# Minibinder design against the Arabidopsis F-box protein At2g35280

The target is the F-box protein At2g35280 from Arabidopsis.

Target sequence: MDPNKVEISRLEALPQDLLREIVAKIGVKSAEDYHNCILSCKELGASANDERVLKTLNLALLVKKPLSCRKHLLIMKKCLANNNPDAHYIKGIIWYFNLDHCDVDLHHIGIAANGGQKEAIYMYAMLLLCRGRTEEGKTYMSQLEWAKTPPWLKRVGNKSKLH

Starting binder: DKEEEIERIEEKLEKKFQSMMEQMKVVFPALMDFLQNPDDDDKESKEEEFKKLVSEFQKNQKSISKVIRAAWEKLEKLEEEQ

Structure prediction before any mutation:
Amino acid sequence: MDPNKVEISRLEALPQDLLREIVAKIGVKSAEDYHNCILSCKELGASANDERVLKTLNLALLVKKPLSCRKHLLIMKKCLANNNPDAHYIKGIIWYFNLDHCDVDLHHIGIAANGGQKEAIYMYAMLLLCRGRTEEGKTYMSQLEWAKTPPWLKRVGNKSKLH
Amino acid sequence: DKEEEIERIEEKLEKKFQSMMEQMKVVFPALMDFLQNPDDDDKESKEEEFKKLVSEFQKNQKSISKVIRAAWEKLEKLEEEQ
Repeated sequence: MDPNKVEISRLEALPQDLLREIVAKIGVKSAEDYHNCILSCKELGASANDERVLKTLNLALLVKKPLSCRKHLLIMKKCLANNNPDAHYIKGIIWYFNLDHCDVDLHHIGIAANGGQKEAIYMYAMLLLCRGRTEEGKTYMSQLEWAKTPPWLKRVGNKSKLH
Repeated sequence: DKEEEIERIEEKLEKKFQSMMEQMKVVFPALMDFLQNPDDDDKESKEEEFKKLVSEFQKNQKSISKVIRAAWEKLEKLEEEQ
């Protein structure tokens, strides 16, 4: 009986890079599953603060309610420090409503938009237009291919032209 | 108690934010249409409509921002009392 063969299938025997990829893939799909995963599995918990894990962690629930994130500030700050686009969007929205730091809001929303965060692309385009930066706003609007026929636009403006 | 009041304030903040997001989605199609067709025969009329849409969005945004900021300040005071 070879003890090393018995433990090859255990998470302890896996390379750290593979464990980090497992945690990152879990986090991309669900921050809740990430949280449960790192709390219930010691081996995966060692990857909780990995740069790739935090950069790609899906913060969709916080993105939907960016002004109610106070109970999640620690994870939001960790993700922000690792250039997570959802975290940059959330930060930018919070500062947008603190008008004393207007340039901070545009900066963070811009980083999030350039990182592909969909809400940020939409918001950044609008903010650029509002501040007179029309050509830059057009550039970001063109990245919203689904914006040509968004579901809510189809219900309102998709009328037949059978004249 | 305090936690329930904090949660009520957060819900009010999110309602106002979502109202702003819904306004942006209403305005966005008109802005897209204007930006994609800048050289038609009604350019001057469309330019004026564009400026009006942007101005109305900015005015409403500022009004909503004042409510959100006031609610944010109240939330900070409640957290300091802990």

Every structure and binding outcome described here comes from computational prediction, not from measurement.

## F17V + Q61A

With F17V + Q61A, the binder is predicted to bind worse than the parent, the best design so far, which here is the starting sequence. In the parent, Phe17 on the binder's first helix lies against target Pro66, Leu67, Ile93 and Phe97, while Gln61 on its second helix hydrogen-bonds to target Tyr96. The variant cannot be placed reliably and is dropped. Both edits shorten side chains at neighbouring target sites, but their effects cannot be separated here.

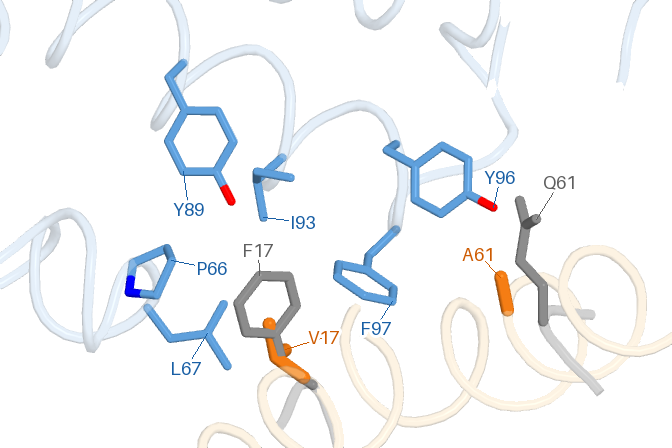
F17V + Q61A near target Pro66, Leu67, Ile93, Tyr96 and Phe97, with old side chains in gray, new ones in orange and target residues in blue. Dashes in these pictures mark polar contacts in a single prediction; the discussion ignores those that don't recur across predictions.

## M32V

M32V leaves predicted affinity about where it was. Binder Met32, late in the first helix, rests against target Met141, and valine does the same. A shorter hydrophobic side chain seems sufficient for this contact, but it brings no gain, so methionine stays.

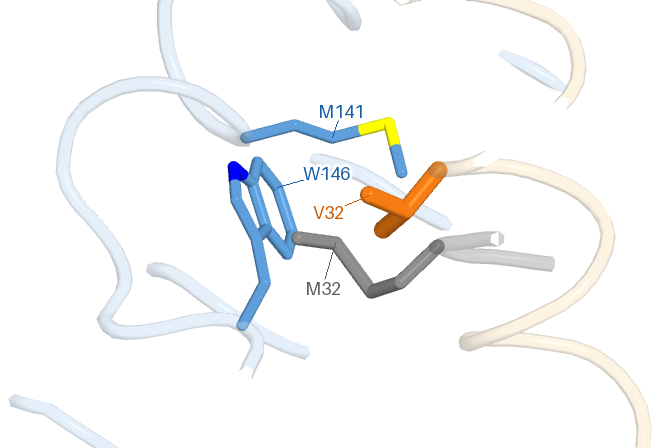
M32V beside target Met141 and Trp146.

## F57K

The F57K variant is a poorer predicted binder and is discarded. On the second helix, binder Phe57 covers target Met126 and Cys130; with lysine there, no dependable binding arrangement emerges. The likely cause is that a flexible, charged side chain replaces a broad nonpolar ring on a hydrophobic surface.

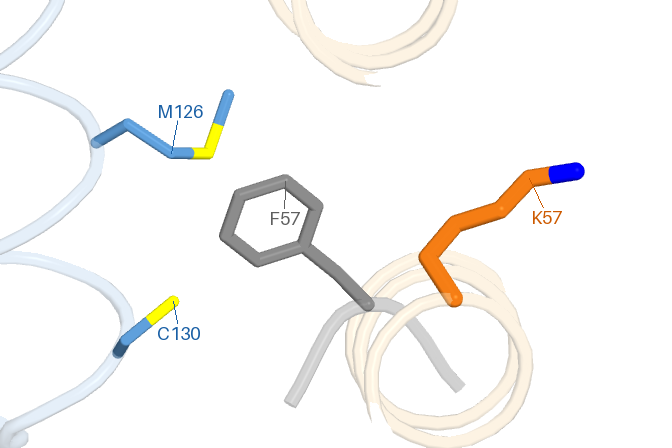
F57K, laid onto the parent's pose, with target Met126 and Cys130.

## E3I

Predicted binding is essentially unchanged by E3I. Binder Glu3, near the N-terminus, forms a salt bridge with target Arg70, whereas isoleucine makes no lasting contact. Exposed ion pairs compete with water and often contribute little, which may apply here. The parent stands.

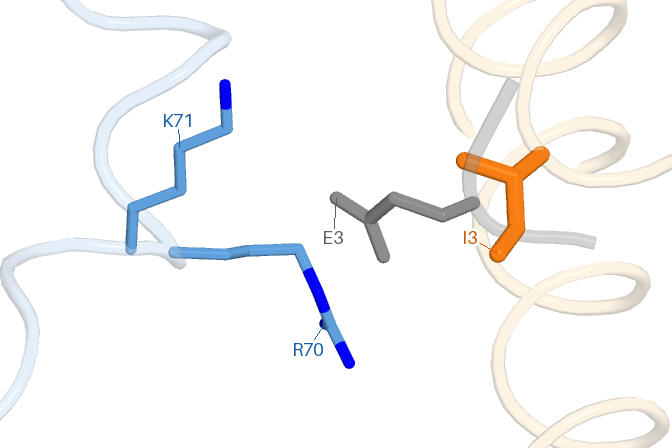
E3I near target Arg70 and Lys71.

## E14N

Predicted affinity rises with E14N. Binder Glu14, on the first helix, lies along the target loop containing Lys65, Leu67 and Ser68. Asparagine keeps the hydrogen bonds to the Leu67 backbone and the Ser68 side chain, and gives up the one to the Ser68 backbone. A short, neutral amide may fit this loop while avoiding the cost of partly burying a charge.

The gain could also come from farther away. Binder Glu11 now pairs with target Lys65, and binder Met21 and Phe28 reach target Glu119 and Ala125 respectively, although binder Phe17 loses target Leu67. This variant becomes the parent.

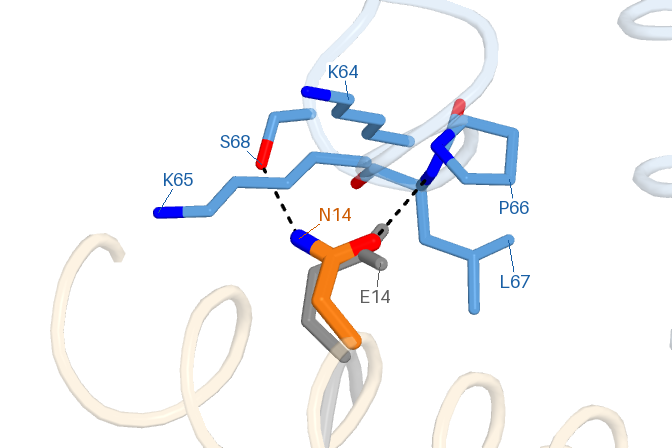
E14N against the target loop from Lys64 to Ser68.

## F50K + V54I

F50K + V54I is predicted to bind about as well as the parent. Both positions lie early in the binder's second helix. Phe50 touches target Thr134, a contact that lysine lets go. Val54 meets target Leu129 and Cys130, and isoleucine retains only Cys130. This edge of the interface appears forgiving, though the edits could be offsetting each other. Neither is kept.

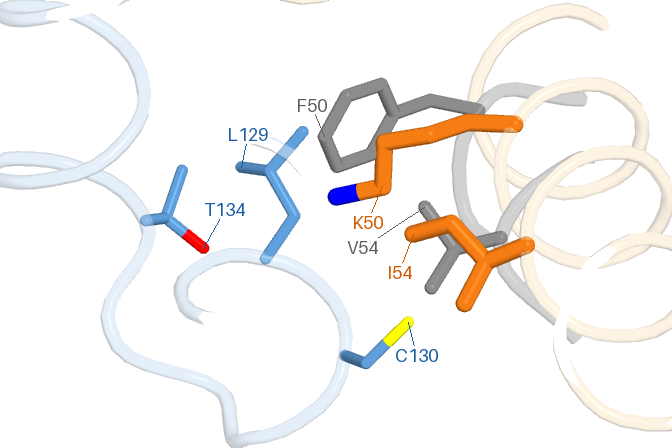
F50K + V54I with target Leu129, Cys130 and Thr134.

## E79S

By the model, E79S makes the design neither more nor less likely to bind. Binder Glu79, near the C-terminus, has a salt bridge to target Arg70, and the short serine makes no persistent contact. Meanwhile, binder Arg69 gains a hydrogen bond to the backbone of target Asn98. Another ion pair with Arg70 thus looks dispensable, and the parent is unchanged.

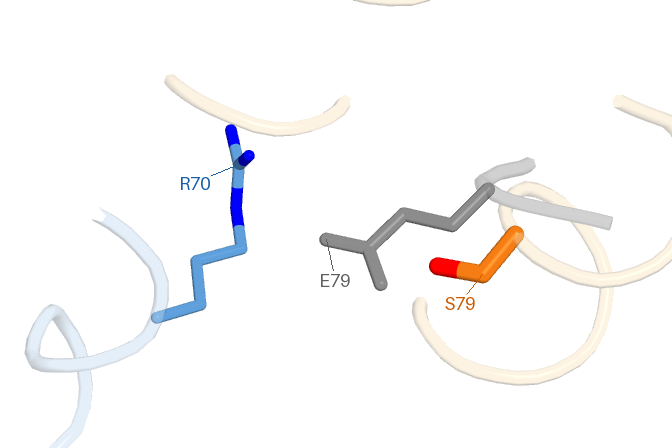
E79S near target Arg70.

## E7L

E7L has no clear effect on predicted affinity and is not adopted. Binder Glu7, early in the first helix, pairs with target Lys71, which leucine only grazes. Binder Glu3 and Glu10 also lose contacts with target Arg70, while binder Gln61 gains a hydrogen bond to target His101. Even this wider loosening of the charged end seems to be tolerated.

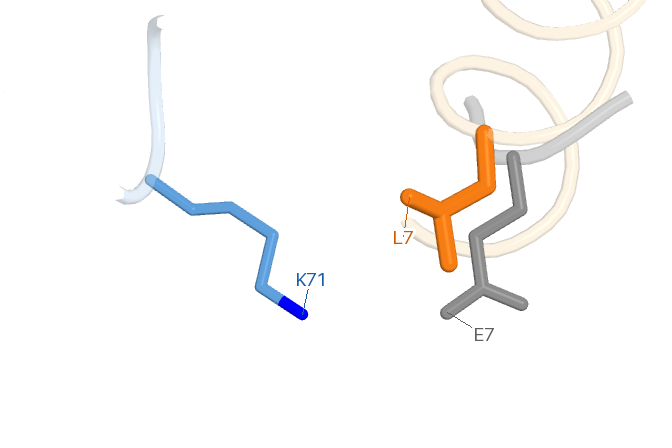
E7L beside target Lys71.

## Q36Y

The Q36Y variant is about as good a predicted binder as the parent. Binder Gln36, at the far end of the first helix, has no regular target partner, and tyrosine merely brushes target Ser142 and Ala147. The ring probably buries too little surface to matter. Glutamine remains.

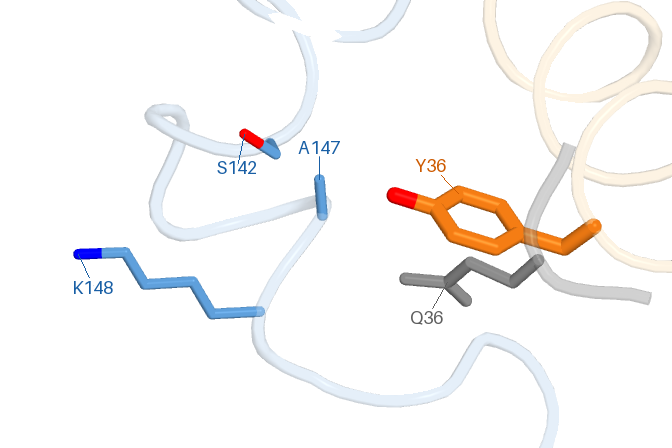
Q36Y near target Ser142, Ala147 and Lys148.

## L31A

Predicted affinity holds roughly level with L31A. Binder Leu31, on the first helix, contacts target Met126; alanine only skims target Leu129 and Met141. Neighbours appear to compensate, with binder Val27 taking up target Met126 and binder Leu35 reaching target Leu129, although binder Phe57 loses Met126. The edit is set aside.

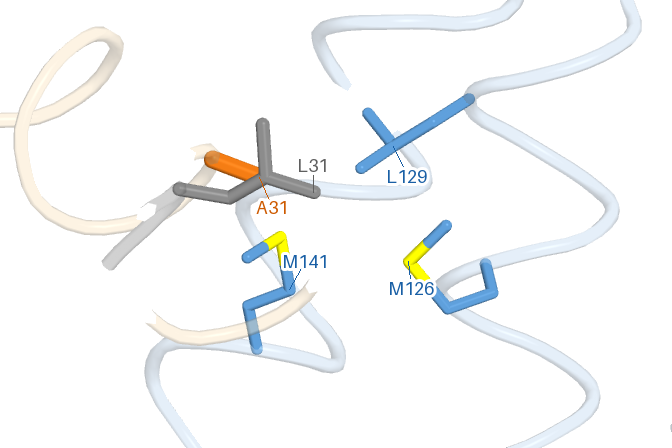
L31A among target Met126, Leu129 and Met141.

## N14L + F28I

N14L + F28I is predicted to bind far more weakly, and it is rejected. Leucine's side chain cannot reproduce the hydrogen bonds of binder Asn14 to target Leu67 and Ser68, and it makes only slight contact with target Lys64. Farther along the first helix, binder Phe28 spans target Tyr122, Ala125, Met126, Met141 and Leu144, whereas isoleucine reaches just Met141 and Trp146.

The binder also shifts, losing the salt bridges from its Glu3 and Glu7 to target Arg70 and Lys71. The missing hydrogen bonds, the less well filled hydrophobic site, or both could be responsible.

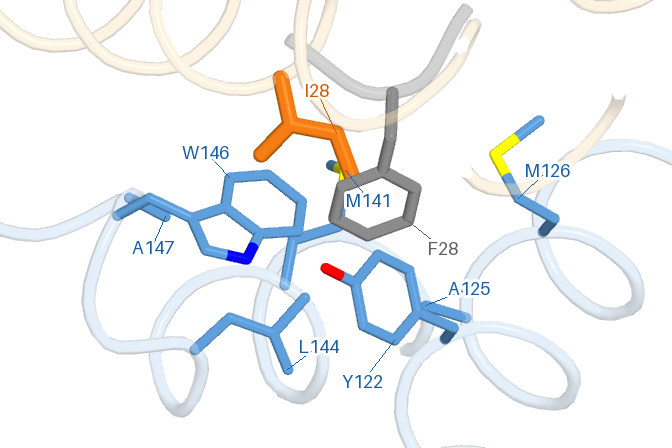
The F28I edit with target Tyr122, Ala125, Met126, Met141, Leu144 and Trp146.

## E3L + I68D

For E3L + I68D, predicted binding is much the same as the parent's. Binder Glu3 gives up salt bridges to target Arg70 and Lys71, leaving leucine in faint contact with Arg70. On the second helix, binder Ile68 sits against target Leu67 and Phe97, and aspartate engages neither. The pose moves so that binder Gln61 and Ile64 meet target Phe97, which may explain why a charge is tolerated in place of a hydrophobic contact. The parent is retained.

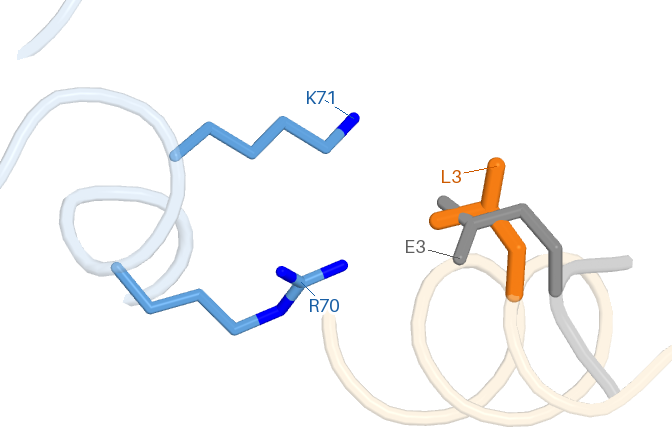
The E3L edit near target Arg70 and Lys71.

## F17V

On its own, F17V makes little difference to predicted affinity and is not kept. Binder Phe17 touches target Pro66, Ile93 and Phe97, while valine holds only Phe97. The binder settles differently, its Met21 meeting target Tyr122 and its Gln61 hydrogen-bonding to the backbone of target Tyr96. This casts suspicion on Q61A, or on the combination, in the earlier F17V + Q61A variant. The comparison is imperfect because that variant lacked Asn14.

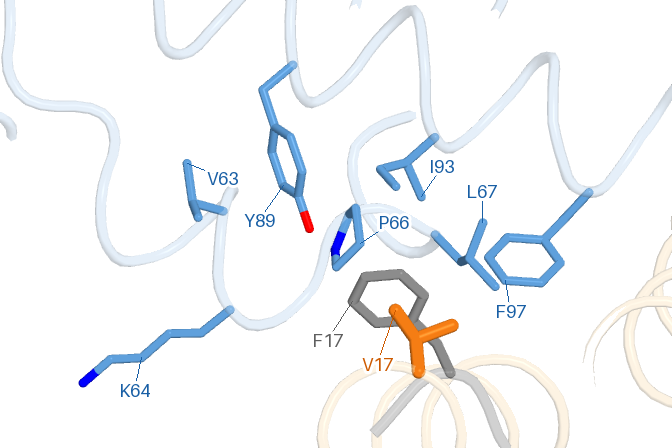
F17V with target Pro66, Leu67, Ile93 and Phe97.

## M24I

The binder is predicted to bind more tightly with M24I, which passes into the new parent. Binder Met24, midway along the first helix, sits against target Tyr122, Met123 and Met126, and isoleucine has the same partners. The contacts therefore do not explain the gain. One possibility is that the stiffer, branched side chain fits more snugly or loses less freedom on binding.

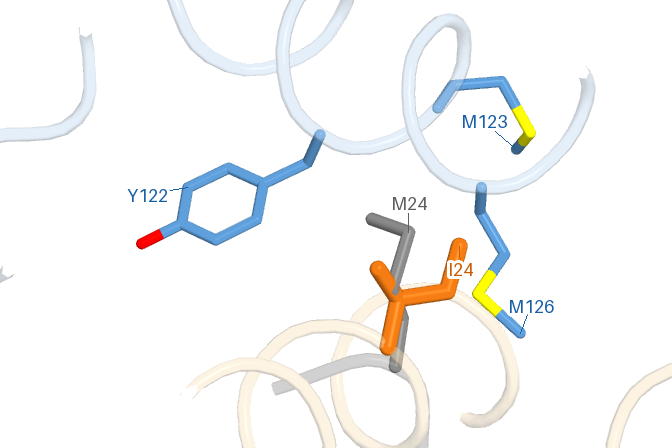
M24I against target Tyr122, Met123 and Met126.

## W72L

W72L is predicted to bind neither better nor worse. Binder Trp72, late in the second helix, covers target Leu67, Ile94 and Asn98, while leucine keeps only a glancing contact with Asn98. Elsewhere, binder Phe17 picks up target Met123. Despite its size, the indole seems not to be an essential anchor. With nothing gained, tryptophan stays.

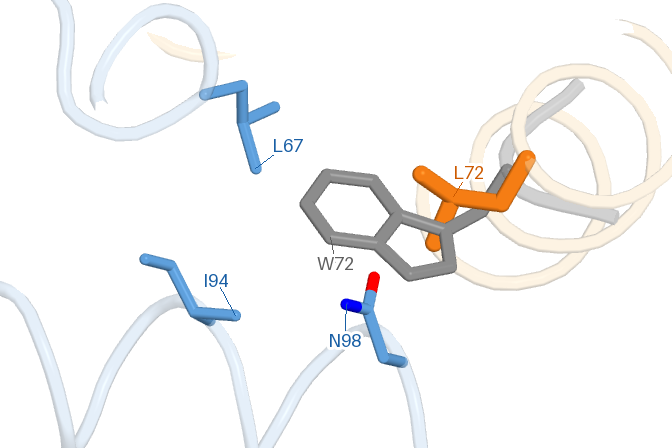
W72L near target Leu67, Ile94 and Asn98.

## F28D + R69L

Predicted affinity falls sharply with F28D + R69L, and the variant is abandoned. In the parent, binder Phe28 nestles among target Tyr122, Ala125, Met141 and Leu144, while binder Arg69, on the second helix, lightly touches target Phe97 and Asn98. The variant yields no trustworthy pose. Placing a small carboxylate in a hydrophobic site is the more plausible cause, although neither edit is tested alone.

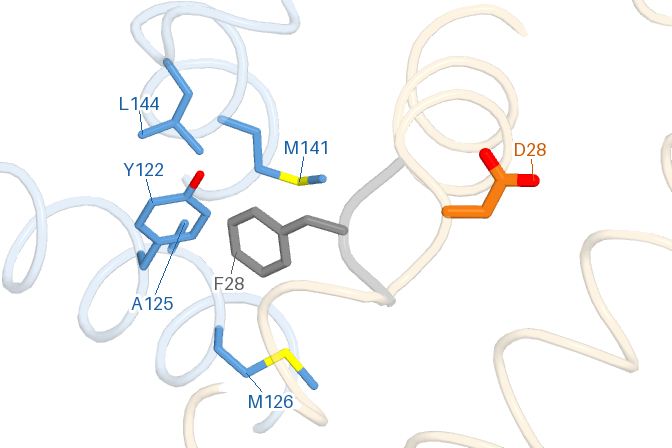
The F28D edit, laid onto the parent's pose, with target Tyr122, Ala125, Met126, Met141 and Leu144.

## L31I

With L31I, the design is about as likely to bind as before, by the model. Isoleucine preserves the contact of binder Leu31 with target Met126 and adds target Met141. Across the interface, binder Phe57 gains target Leu127, while binder Gln61 loses its hydrogen bond to target Tyr96. Together with L31A, this suggests that position 31 accepts nonpolar side chains of varied size. Leucine is retained.

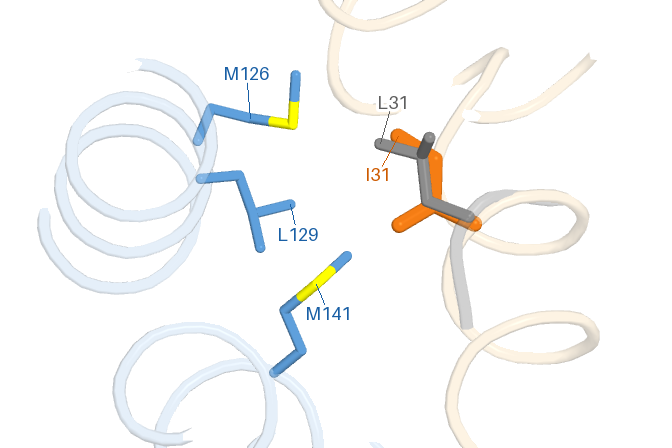
L31I with target Met126, Leu129 and Met141.

## Q61K + I68L

Q61K + I68L gives a better predicted binder and becomes the parent. On the second helix, binder Gln61 hydrogen-bonds to target Tyr96. Lysine instead lays its aliphatic chain along target Tyr96 and Phe97 and forms a salt bridge with target Asp100, suiting an aromatic surface with an acid at its edge. At binder position 68, leucine keeps isoleucine's contact with target Phe97 but not Leu67.

Binder Met21, Leu31 and Leu53 also gain target Met123, Met141 and Met126 respectively, while binder Ile6, Glu10 and Leu13 lose contacts around target Leu67 to Arg70. The new salt bridge is an appealing explanation, but the credit belongs to the two edits jointly.

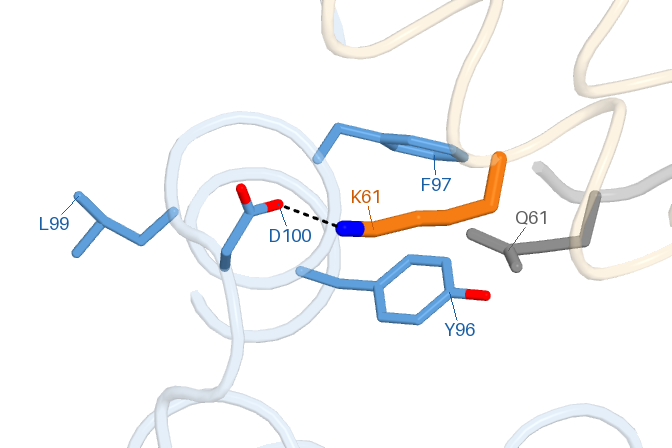
The Q61K edit with target Tyr96, Phe97, Leu99 and Asp100.

## The final design

The best design carries E14N + M24I + Q61K + I68L. It is predicted to bind far better than the starting binder, and its interface is modelled with confidence.

Final binder: DKEEEIERIEEKLNKKFQSMMEQIKVVFPALMDFLQNPDDDDKESKEEEFKKLVSEFQKNKKSISKVLRAAWEKLEKLEEEQ

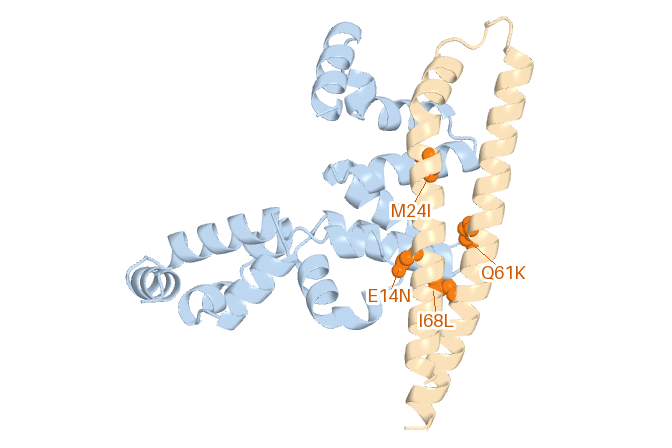
The final complex, with the target in pale blue, the binder in pale orange and side chains that differ from the start as orange spheres.

## What this target wants from a binder

The predictions favor thorough nonpolar coverage of the target surface formed by Tyr122, Met123, Met126, Cys130 and Met141. Binder Ile24, Phe28 and Phe57 carry this part of the interface. Isoleucine is preferred to methionine at 24, and large aromatic rings are the safest choice at 28 and 57. Lysine at 57 lowers predicted affinity by itself. Both variants that replace Phe28 are much poorer predicted binders, though each includes a second edit.

Beside this core, the predictions favor specific polar partners. Binder position 14 suits a short, neutral amide that hydrogen-bonds to the target's Leu67 backbone and Ser68. At 61, a long, positively charged side chain can cross target Tyr96 and Phe97 to reach Asp100, a choice supported in combination with leucine at binder position 68.

The modelled interface is more permissive elsewhere. Binder positions 17, 31, 32 and 72 each accept a smaller nonpolar residue, and the salt bridges from 3, 7 and 79 to target Arg70 and Lys71 can each be spared, though none of these edits raises predicted affinity. The changes to avoid are putting charge into the hydrophobic core, shrinking Phe28 while removing the hydrogen bonds at 14, and trimming binder positions 17 and 61 together.